# Side-chain swaps in a minibinder for dynein light chain

The target was a dynein light chain from Branchiostoma, possibly a single domain of the protein. The site comprised an exposed strand edge, a helix beside it, and neighboring strand and loop residues.

Target sequence: MAAVKQAVKDLFQSDDSSDPGDVKVNIKQCEMPDDMKDHAVATAKPLVAEKKPHKDIASALKKEFDGKYEPTFVCIVGTDFGSSITHTKDCFIYMYMNKTAIMLFKV

Starting binder, 82 residues: SITYTYNVKGLEGILSFTKISDDLIKAKFELEDDDGTYFYFESIIPKNDKEKRKKIRDVVKSFMSSIAKKKGGEVEETLTIN

Computed backbone of the complex, before any changes:
């Protein structure tokens, strides 16, 4: 009987890939109320856990915040973008979720 | 409409201000850089709010400048009126 040694998969990845609680959150700078900060984290975590493209994360955060808190929000999502980006201090957060950098602020 | 085109070593971003009504304009900018960093912005603002327009331009320019810093280039800004 031939042995099948095919499925070399990252088994640990498939087990808890949809659990937002496993996303490591590192808030670098926050200039928003605690409830707004908590909402930004809660909105972004599942998207990062599902490994959504940066475009989808940025779009979802912007749309959620424009709907809940009044437009207009800017959202930037990447893996390595500098802190030299000019931003207002109005409702601002800059954070990492795992290796995903997220910047969200009101203009 | 008024557009500001930003170019850094061939990467092009377009900030547009488009009249929606006598009193309102739509500002839009969207770009993904070579590293996969994604910037998304769209807003409806009063036509006579010069401060908001300046803030939007400053944010977009600073994003393009961060790209220029990574690529070793400079940001070229071009104004077009249609």
């Amino acid at each position: 009987m031939a042995a099948v040694k095919q499925a070399v998969k990252d088994l640990f990845q498939s087990d808890d890939s949809s659990d937002p609680g496993d996303v490591k959150v590192n808030i670098k700078q926050c200039e928003m109320p605690d409830d707004m900060k908590d909402h930004a984290v809660a909105t972004a975590k599942p998207l990062v856990a599902e490994k959504k493209p940066h475009k989808d994360i940025a779009s979802a955060l912007k749309k959620e915040f424009d709907g809940k808190y009044e437009p207009t929000f800017v959202c930037i999502v990447g893996t390595d973008f500098g802190s030299s980006i000019t931003h207002t201090k109005d409702c601002f957060i800059y954070m990492y979720m795992n290796k995903t950098a997220i910047m969200l602020f009101k203009v | 409409s008024i557009t500001y085109t930003y170019n850094v070593k061939g990467l092009e971003g377009i900030l547009s201000f488009t009249k929606i009504s006598d009193d309102l304009i739509k500002a839009k900018f969207e770009l993904e850089d070579d590293d996969g960093t994604y910037f998304y912005f769209e807003s409806i603002i009063p036509k006579n709010d010069k401060e908001k327009r300046k803030k939007i331009r400053d944010v977009v320019k600073s994003f393009m400048s961060s790209i220029a810093k990574k690529k070793g280039g400079e940001v070229e800004e071009t104004l077009t009126i249609n």

Every structure and binding outcome here was computed, and none was measured.

At the start, the binder's fourth strand ran along the target's strand, with backbone hydrogen bonds from binder Y38 and Y40 to target V77 and C75. The binder's first helix lay against target I76, I85, T86 and F105. Each round was built on and compared with the baseline, the best design up to that point. All swaps were in the binder.

## 1. F41L

The F41L variant was predicted to bind more strongly than the starting design. On the binder's fourth strand, F41 had touched target T72, V74 and V107, whereas leucine touched only V74. A smaller hydrophobic side chain may have fitted more comfortably between the chains. F41L entered the baseline.

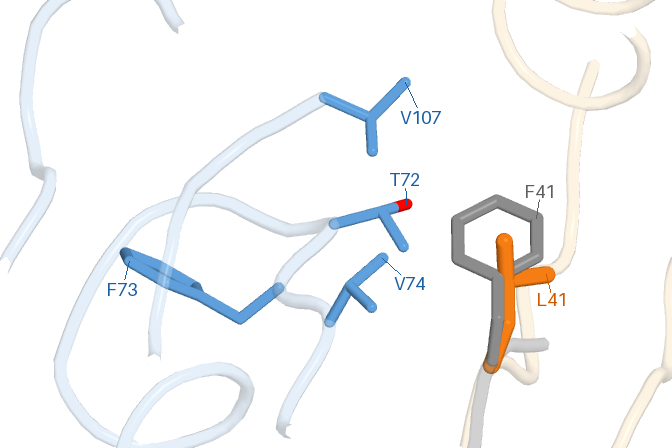
F41L near target T72, V74 and V107, with the old side chain gray, the new one orange and target residues blue. Each close-up shows one of several predicted models, with close polar atoms joined by dashes; the text goes by what most predictions agree on, which may be fewer bonds.

## 2. T37S+Y38M

T37S+Y38M was evaluated for binding, and the prediction was strongly unfavorable. Binder T37 had rested against target G78 and F81; serine instead hydrogen-bonded to the D80 backbone. Binder Y38 had lain against target H54 and K55 and paired with V77, while methionine made only a backbone hydrogen bond to H54. Binder F63 gained contact with target I85. Loosened strand pairing could explain the decline, though neither swap was isolated. Both were dropped.

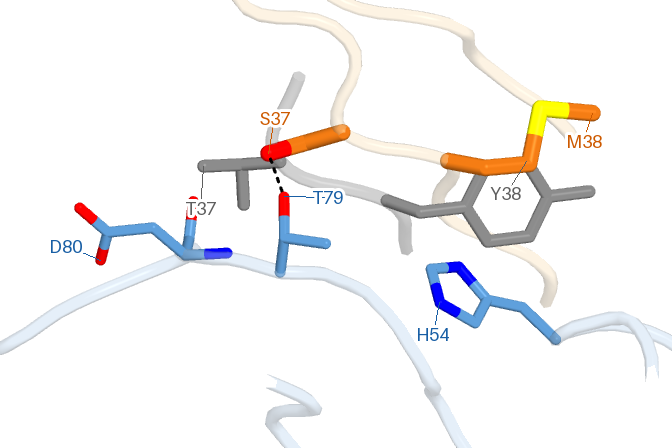
T37S+Y38M near target H54, T79 and D80, with the old binder laid onto the new pose.

## 3. L41R

The predicted takeaway for L41R was that binding deteriorated sharply. Binder L41 had sat against target V74, but the arginine variant could not be placed reliably on the target. A long, charged side chain probably suited this nonpolar spot poorly. Leucine stayed.

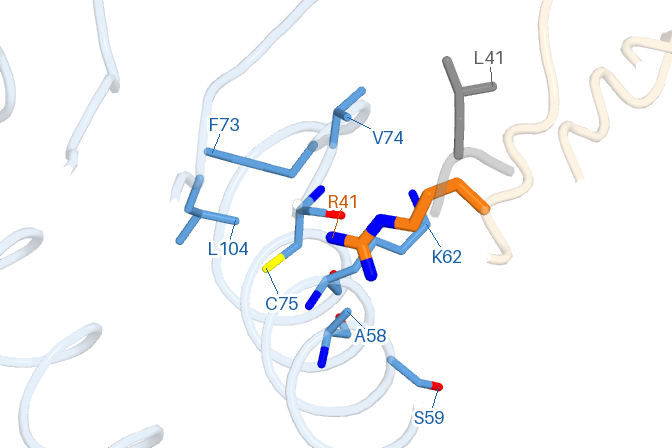
L41R laid onto the earlier design's pose, near target K62, F73, V74 and C75.

## 4. V59A

The V59A variant was expected to bind much more weakly than the baseline. V59, on the binder's first helix, had contacted target F105, and with alanine no dependable complex emerged. Removing valine's methyl branches may have left a gap in the hydrophobic interface. Valine was retained.

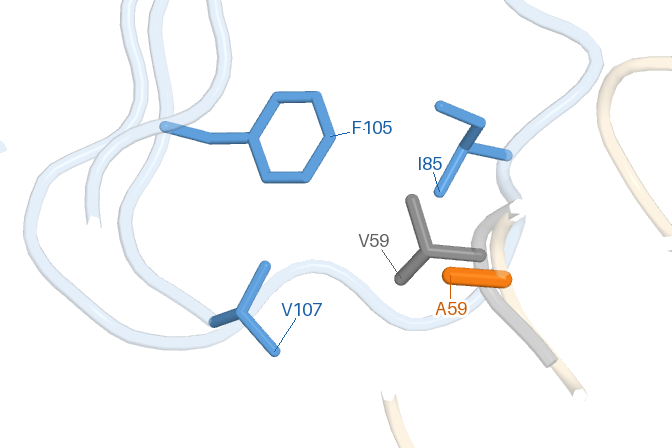
V59A laid onto the earlier design's pose, near target I85, F105 and V107.

## 5. E30R+Y38A

For E30R+Y38A, the computed call on binding was strongly unfavorable. Position 30, on the binder's third strand, only grazed target K55 before and after. Binder A38 kept tyrosine's contacts with target H54 and K55 and its backbone pairing with V77, so the contacts did not explain the loss. Either the missing aromatic surface or a new positive charge near K55 could have contributed. The baseline was unchanged.

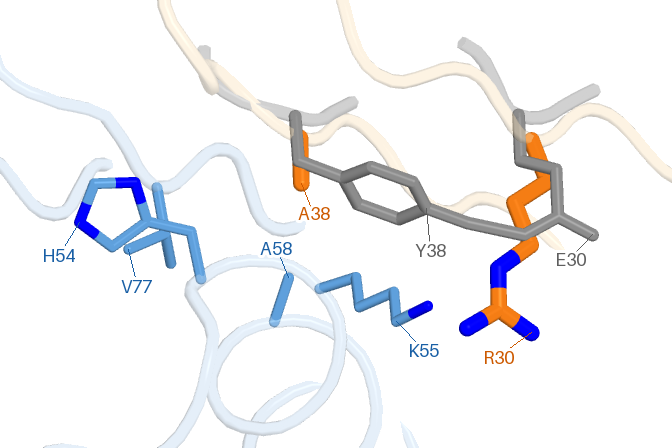
E30R+Y38A with target H54, K55, A58 and V77.

## 6. G36T+I56L

With G36T+I56L, the takeaway was a steep fall in predicted binding. Position 36, on the binder's fourth strand, kept its backbone hydrogen bond to target H54. On the binder's helix, L56 settled against target V107, which isoleucine had only brushed. These contacts gave no reason for the fall. Threonine may have strained a backbone shape that glycine allowed, but the swaps were not separated. Neither was kept.

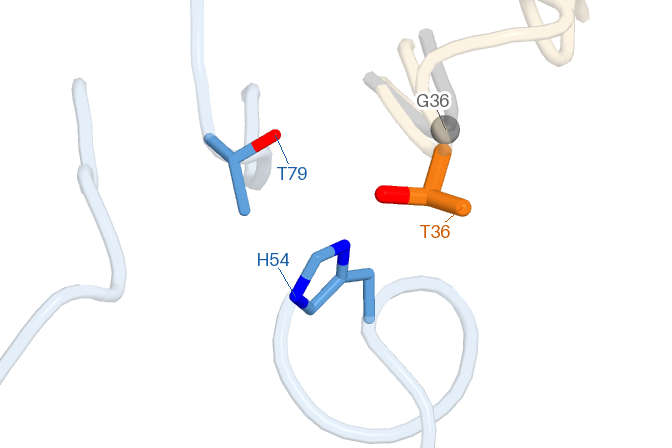
G36T with target H54 and T79.

## 7. F39D

The F39D variant was predicted to show far weaker binding than the baseline. F39, midway along the binder's pairing strand, had covered target V74 and I76. With aspartate, the binder's placement became uncertain. Burying a carboxylate against these hydrocarbon side chains would likely cost hydration with little in return. The swap was discarded.

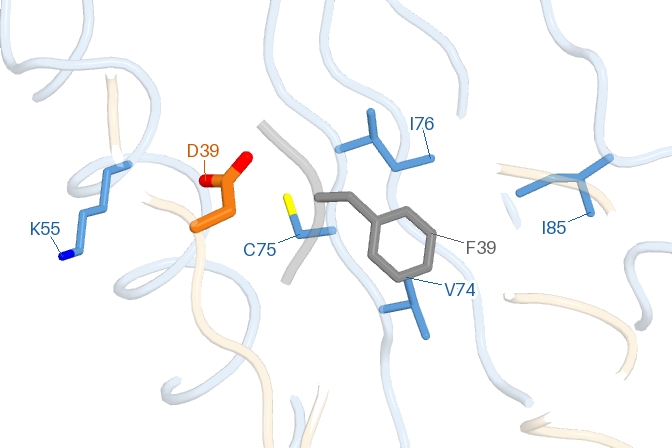
F39D laid onto the earlier design's pose, near target V74, I76 and I85.

## 8. V59W

V59W was assessed for binding, and the prediction was highly unfavorable. Tryptophan kept valine's contact with target F105 and also reached H87, T88 and V107. Binder Y38 gained contact with target A58, but binder K52 lost its hydrogen bond to the target's V107 backbone. The bulky ring may have nudged the helix out of position. V59 remained.

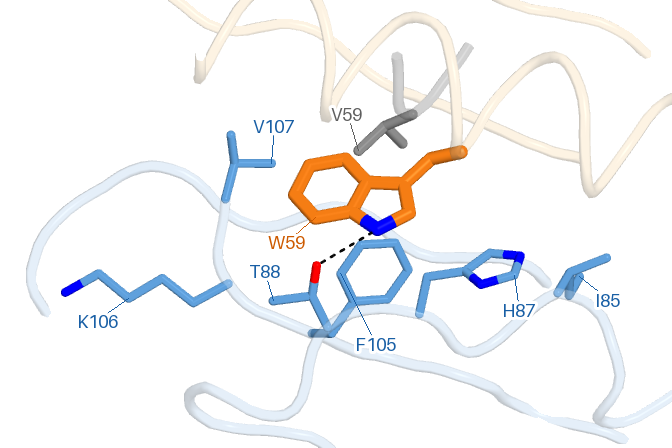
V59W with target H87, T88, F105 and V107.

## 9. Y38S+S43K

The modelled takeaway for Y38S+S43K was that binding worsened greatly. Binder Y38 had engaged target H54, K55 and V77, while S43, further along the same strand, had touched and hydrogen-bonded to target T72. The variant yielded no trustworthy arrangement. Losing a ring at one end and a short polar contact at the other may both have mattered. The pair was set aside.

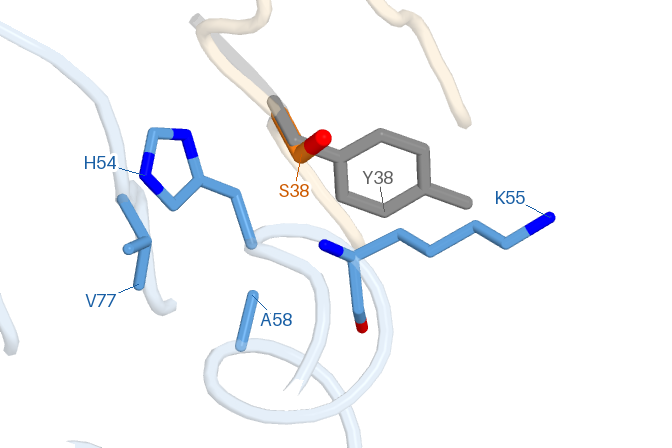
Y38S with target H54, K55, A58 and V77.

## 10. V59F

The V59F variant was expected to bind more weakly than the baseline, though the drop was smaller than with alanine or tryptophan. Phenylalanine reached beyond target F105 to T86, H87, T88 and V107, and binder Y38 again met target A58. The series suggested a space of limited size, underfilled by alanine and crowded by aromatic rings. Valine stayed.

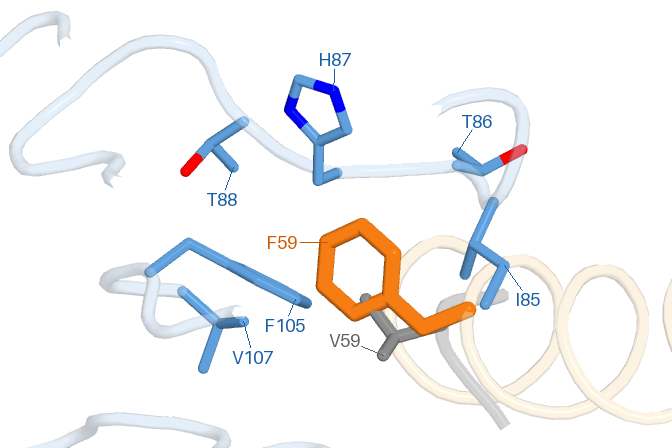
V59F with target T86, H87, T88, F105 and V107.

## 11. D35W+K52P

D35W+K52P received an unfavorable call for predicted binding. Binder loop position 35 merely skimmed target T79 with either side chain. On the binder's helix, K52 had hydrogen-bonded to the backbone of target V107, whereas proline held no lasting contact. The lost bond or proline's disturbance of the helix could have been responsible, although an effect of tryptophan was not excluded. Neither swap was adopted.

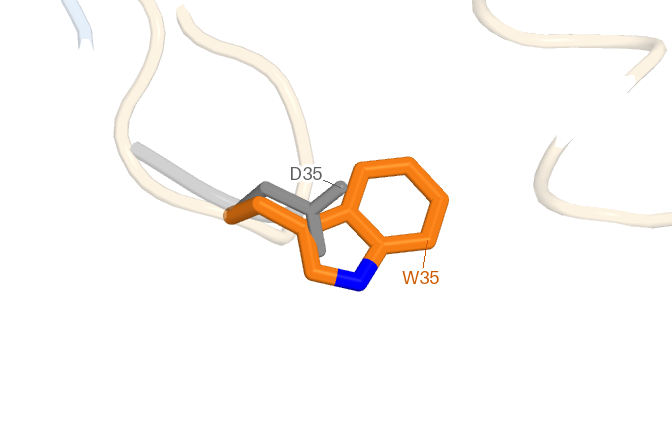
D35W, with no target residue close enough to be drawn.

## 12. L41K+K52Q

The takeaway for L41K+K52Q was a large predicted loss of binding. Binder L41 had contacted target V74, and K52 had bonded to target V107, but the variant had no reliable bound position. As with L41R, a charge beside V74 was a plausible cause. The share due to glutamine was unknown, and the baseline stood.

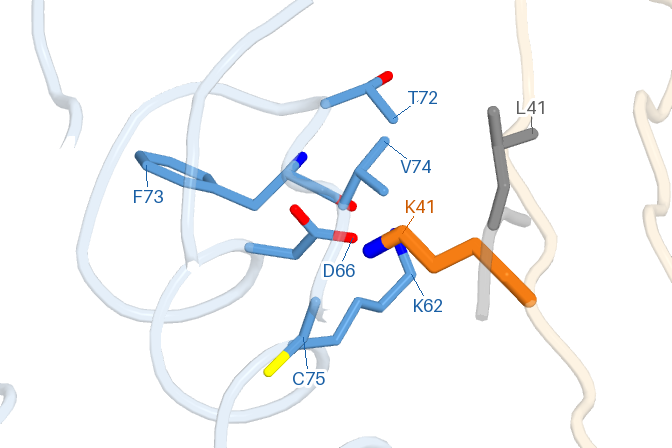
L41K laid onto the earlier design's pose, near target T72, F73 and V74.

## 13. F39D+E42R

The F39D+E42R variant was predicted to bind far more weakly than the baseline. Binder F39 had covered target V74 and I76, and binder E42 had bonded through its backbone to target K62. The variant's placement was unresolved. F39D alone had already had this effect, so the round showed only that arginine at 42 did not rescue it. Both swaps were dropped.

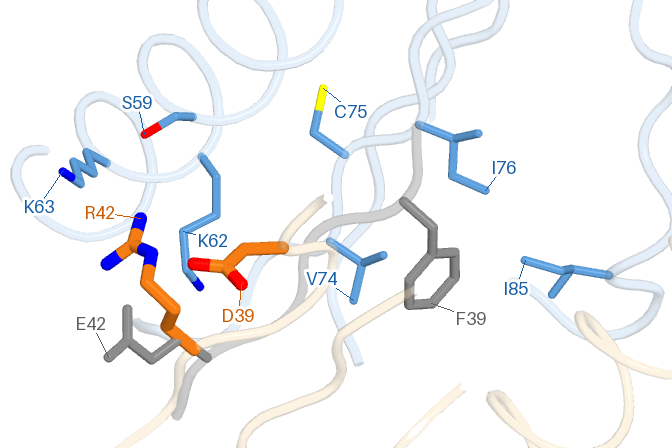
F39D+E42R laid onto the earlier design's pose, near target K62, V74 and I76.

## 14. S66N

S66N was evaluated for binding, and the computed call was neutral. On the binder's helix, S66 had grazed target S84. Asparagine also came near target F81, G82 and I85, but all these contacts were faint. This peripheral position apparently tolerated either small polar residue. The baseline kept serine.

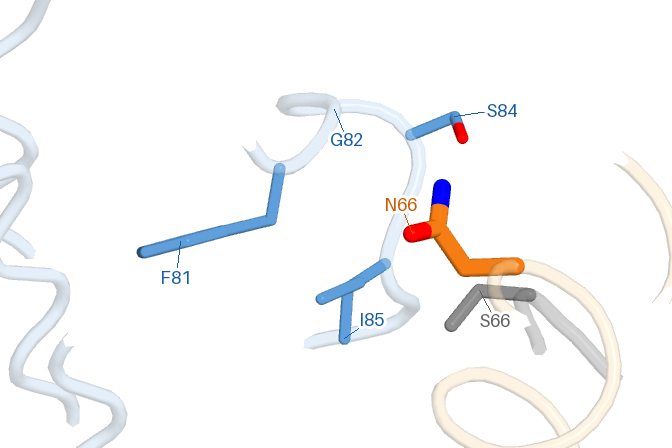
S66N with target F81, G82, S84 and I85.

## 15. F39I+D58E

For F39I+D58E, the predicted takeaway was that binding improved. Binder I39 preserved phenylalanine's contacts with target V74 and I76. On the binder's helix, D58 had made no persistent contact, and the longer glutamate just reached target T86. Isoleucine is hydrophobic and favors strands, while glutamate suits helices better than aspartate, so either could have helped. Both joined F41L in the baseline.

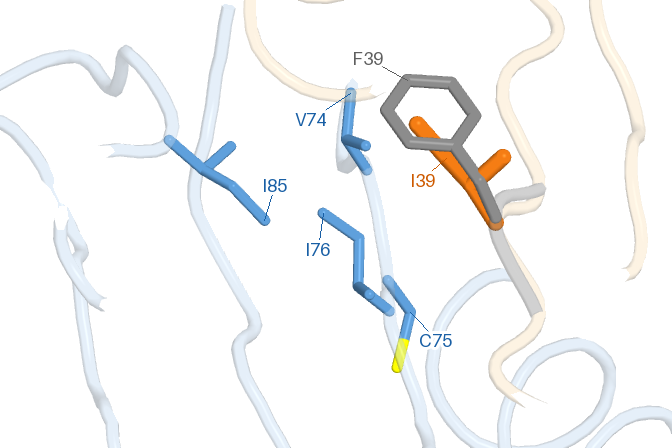
F39I with target V74, C75, I76 and I85.

## 16. Y40I+K70A

The Y40I+K70A variant was expected to bind more strongly than the baseline. Binder Y40 had lain against target S59, K62 and K63. Isoleucine gave up K63, added A58 and C75, and kept the backbone pairing with C75. On the binder's helix, K70A removed a hydrogen bond to the target's D80 backbone and left no stable contact. A snugger fit at 40 may have outweighed that loss, though alanine could also have stabilized the helix. Both were carried forward.

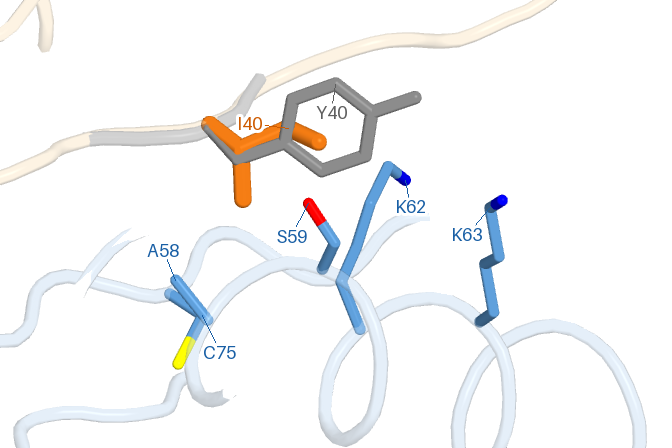
Y40I with target A58, S59, K62, K63 and C75.

## 17. I44V+K54L

I44V+K54L drew a neutral call for predicted binding. On the binder's fourth strand, I44 had made no sustained contact, and valine only brushed target T72. Binder helix position 54 had no consistent target contact as lysine or leucine. Both positions seemed to lie outside the main interface, and the baseline was retained.

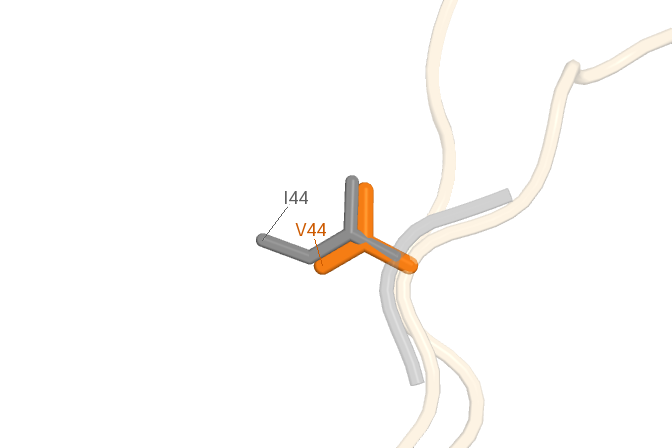
I44V, with no target residue close enough to be drawn.

## The best design

The best design came from round 16 and carried F39I+Y40I+F41L+D58E+K70A. It was predicted to bind far better than the start, with a confidently modelled interface.

Final sequence: SITYTYNVKGLEGILSFTKISDDLIKAKFELEDDDGTYIILESIIPKNDKEKRKKIREVVKSFMSSIAKAKGGEVEETLTIN

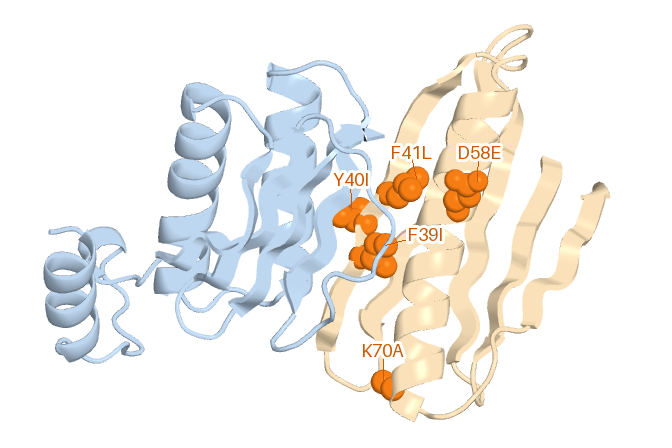
The final complex, with the target pale blue, the binder pale orange and side chains that differ from the start as orange spheres.

## What the target wanted

The predictions favored a binder strand paired through positions 38 and 40 with target V77 and C75, carrying medium-sized aliphatic side chains. Binder L41 sat against target V74, I39 against V74 and I76, and I40 between the target's strand and helix. Of these, only leucine's benefit was isolated. Binder Y38 stayed beside target H54 and K55, and every variant replacing it fared much worse, though each carried another swap. Binder G36, T37, E42 and S43 held the strand's ends.

On the binder's helix, the predictions favored compact valine at 59, against target V74 and F105. The best design also kept F63 against target I76, and hydrogen bonds from binder S62 to target T86 and from K52 to target V107, although none of these was tested alone.

The predictions argued against aspartate at binder 39, a positive charge at 41, and either alanine or an aromatic ring at 59. At both 41 and 59, a well-fitted side chain was favored over one that reached more of the target.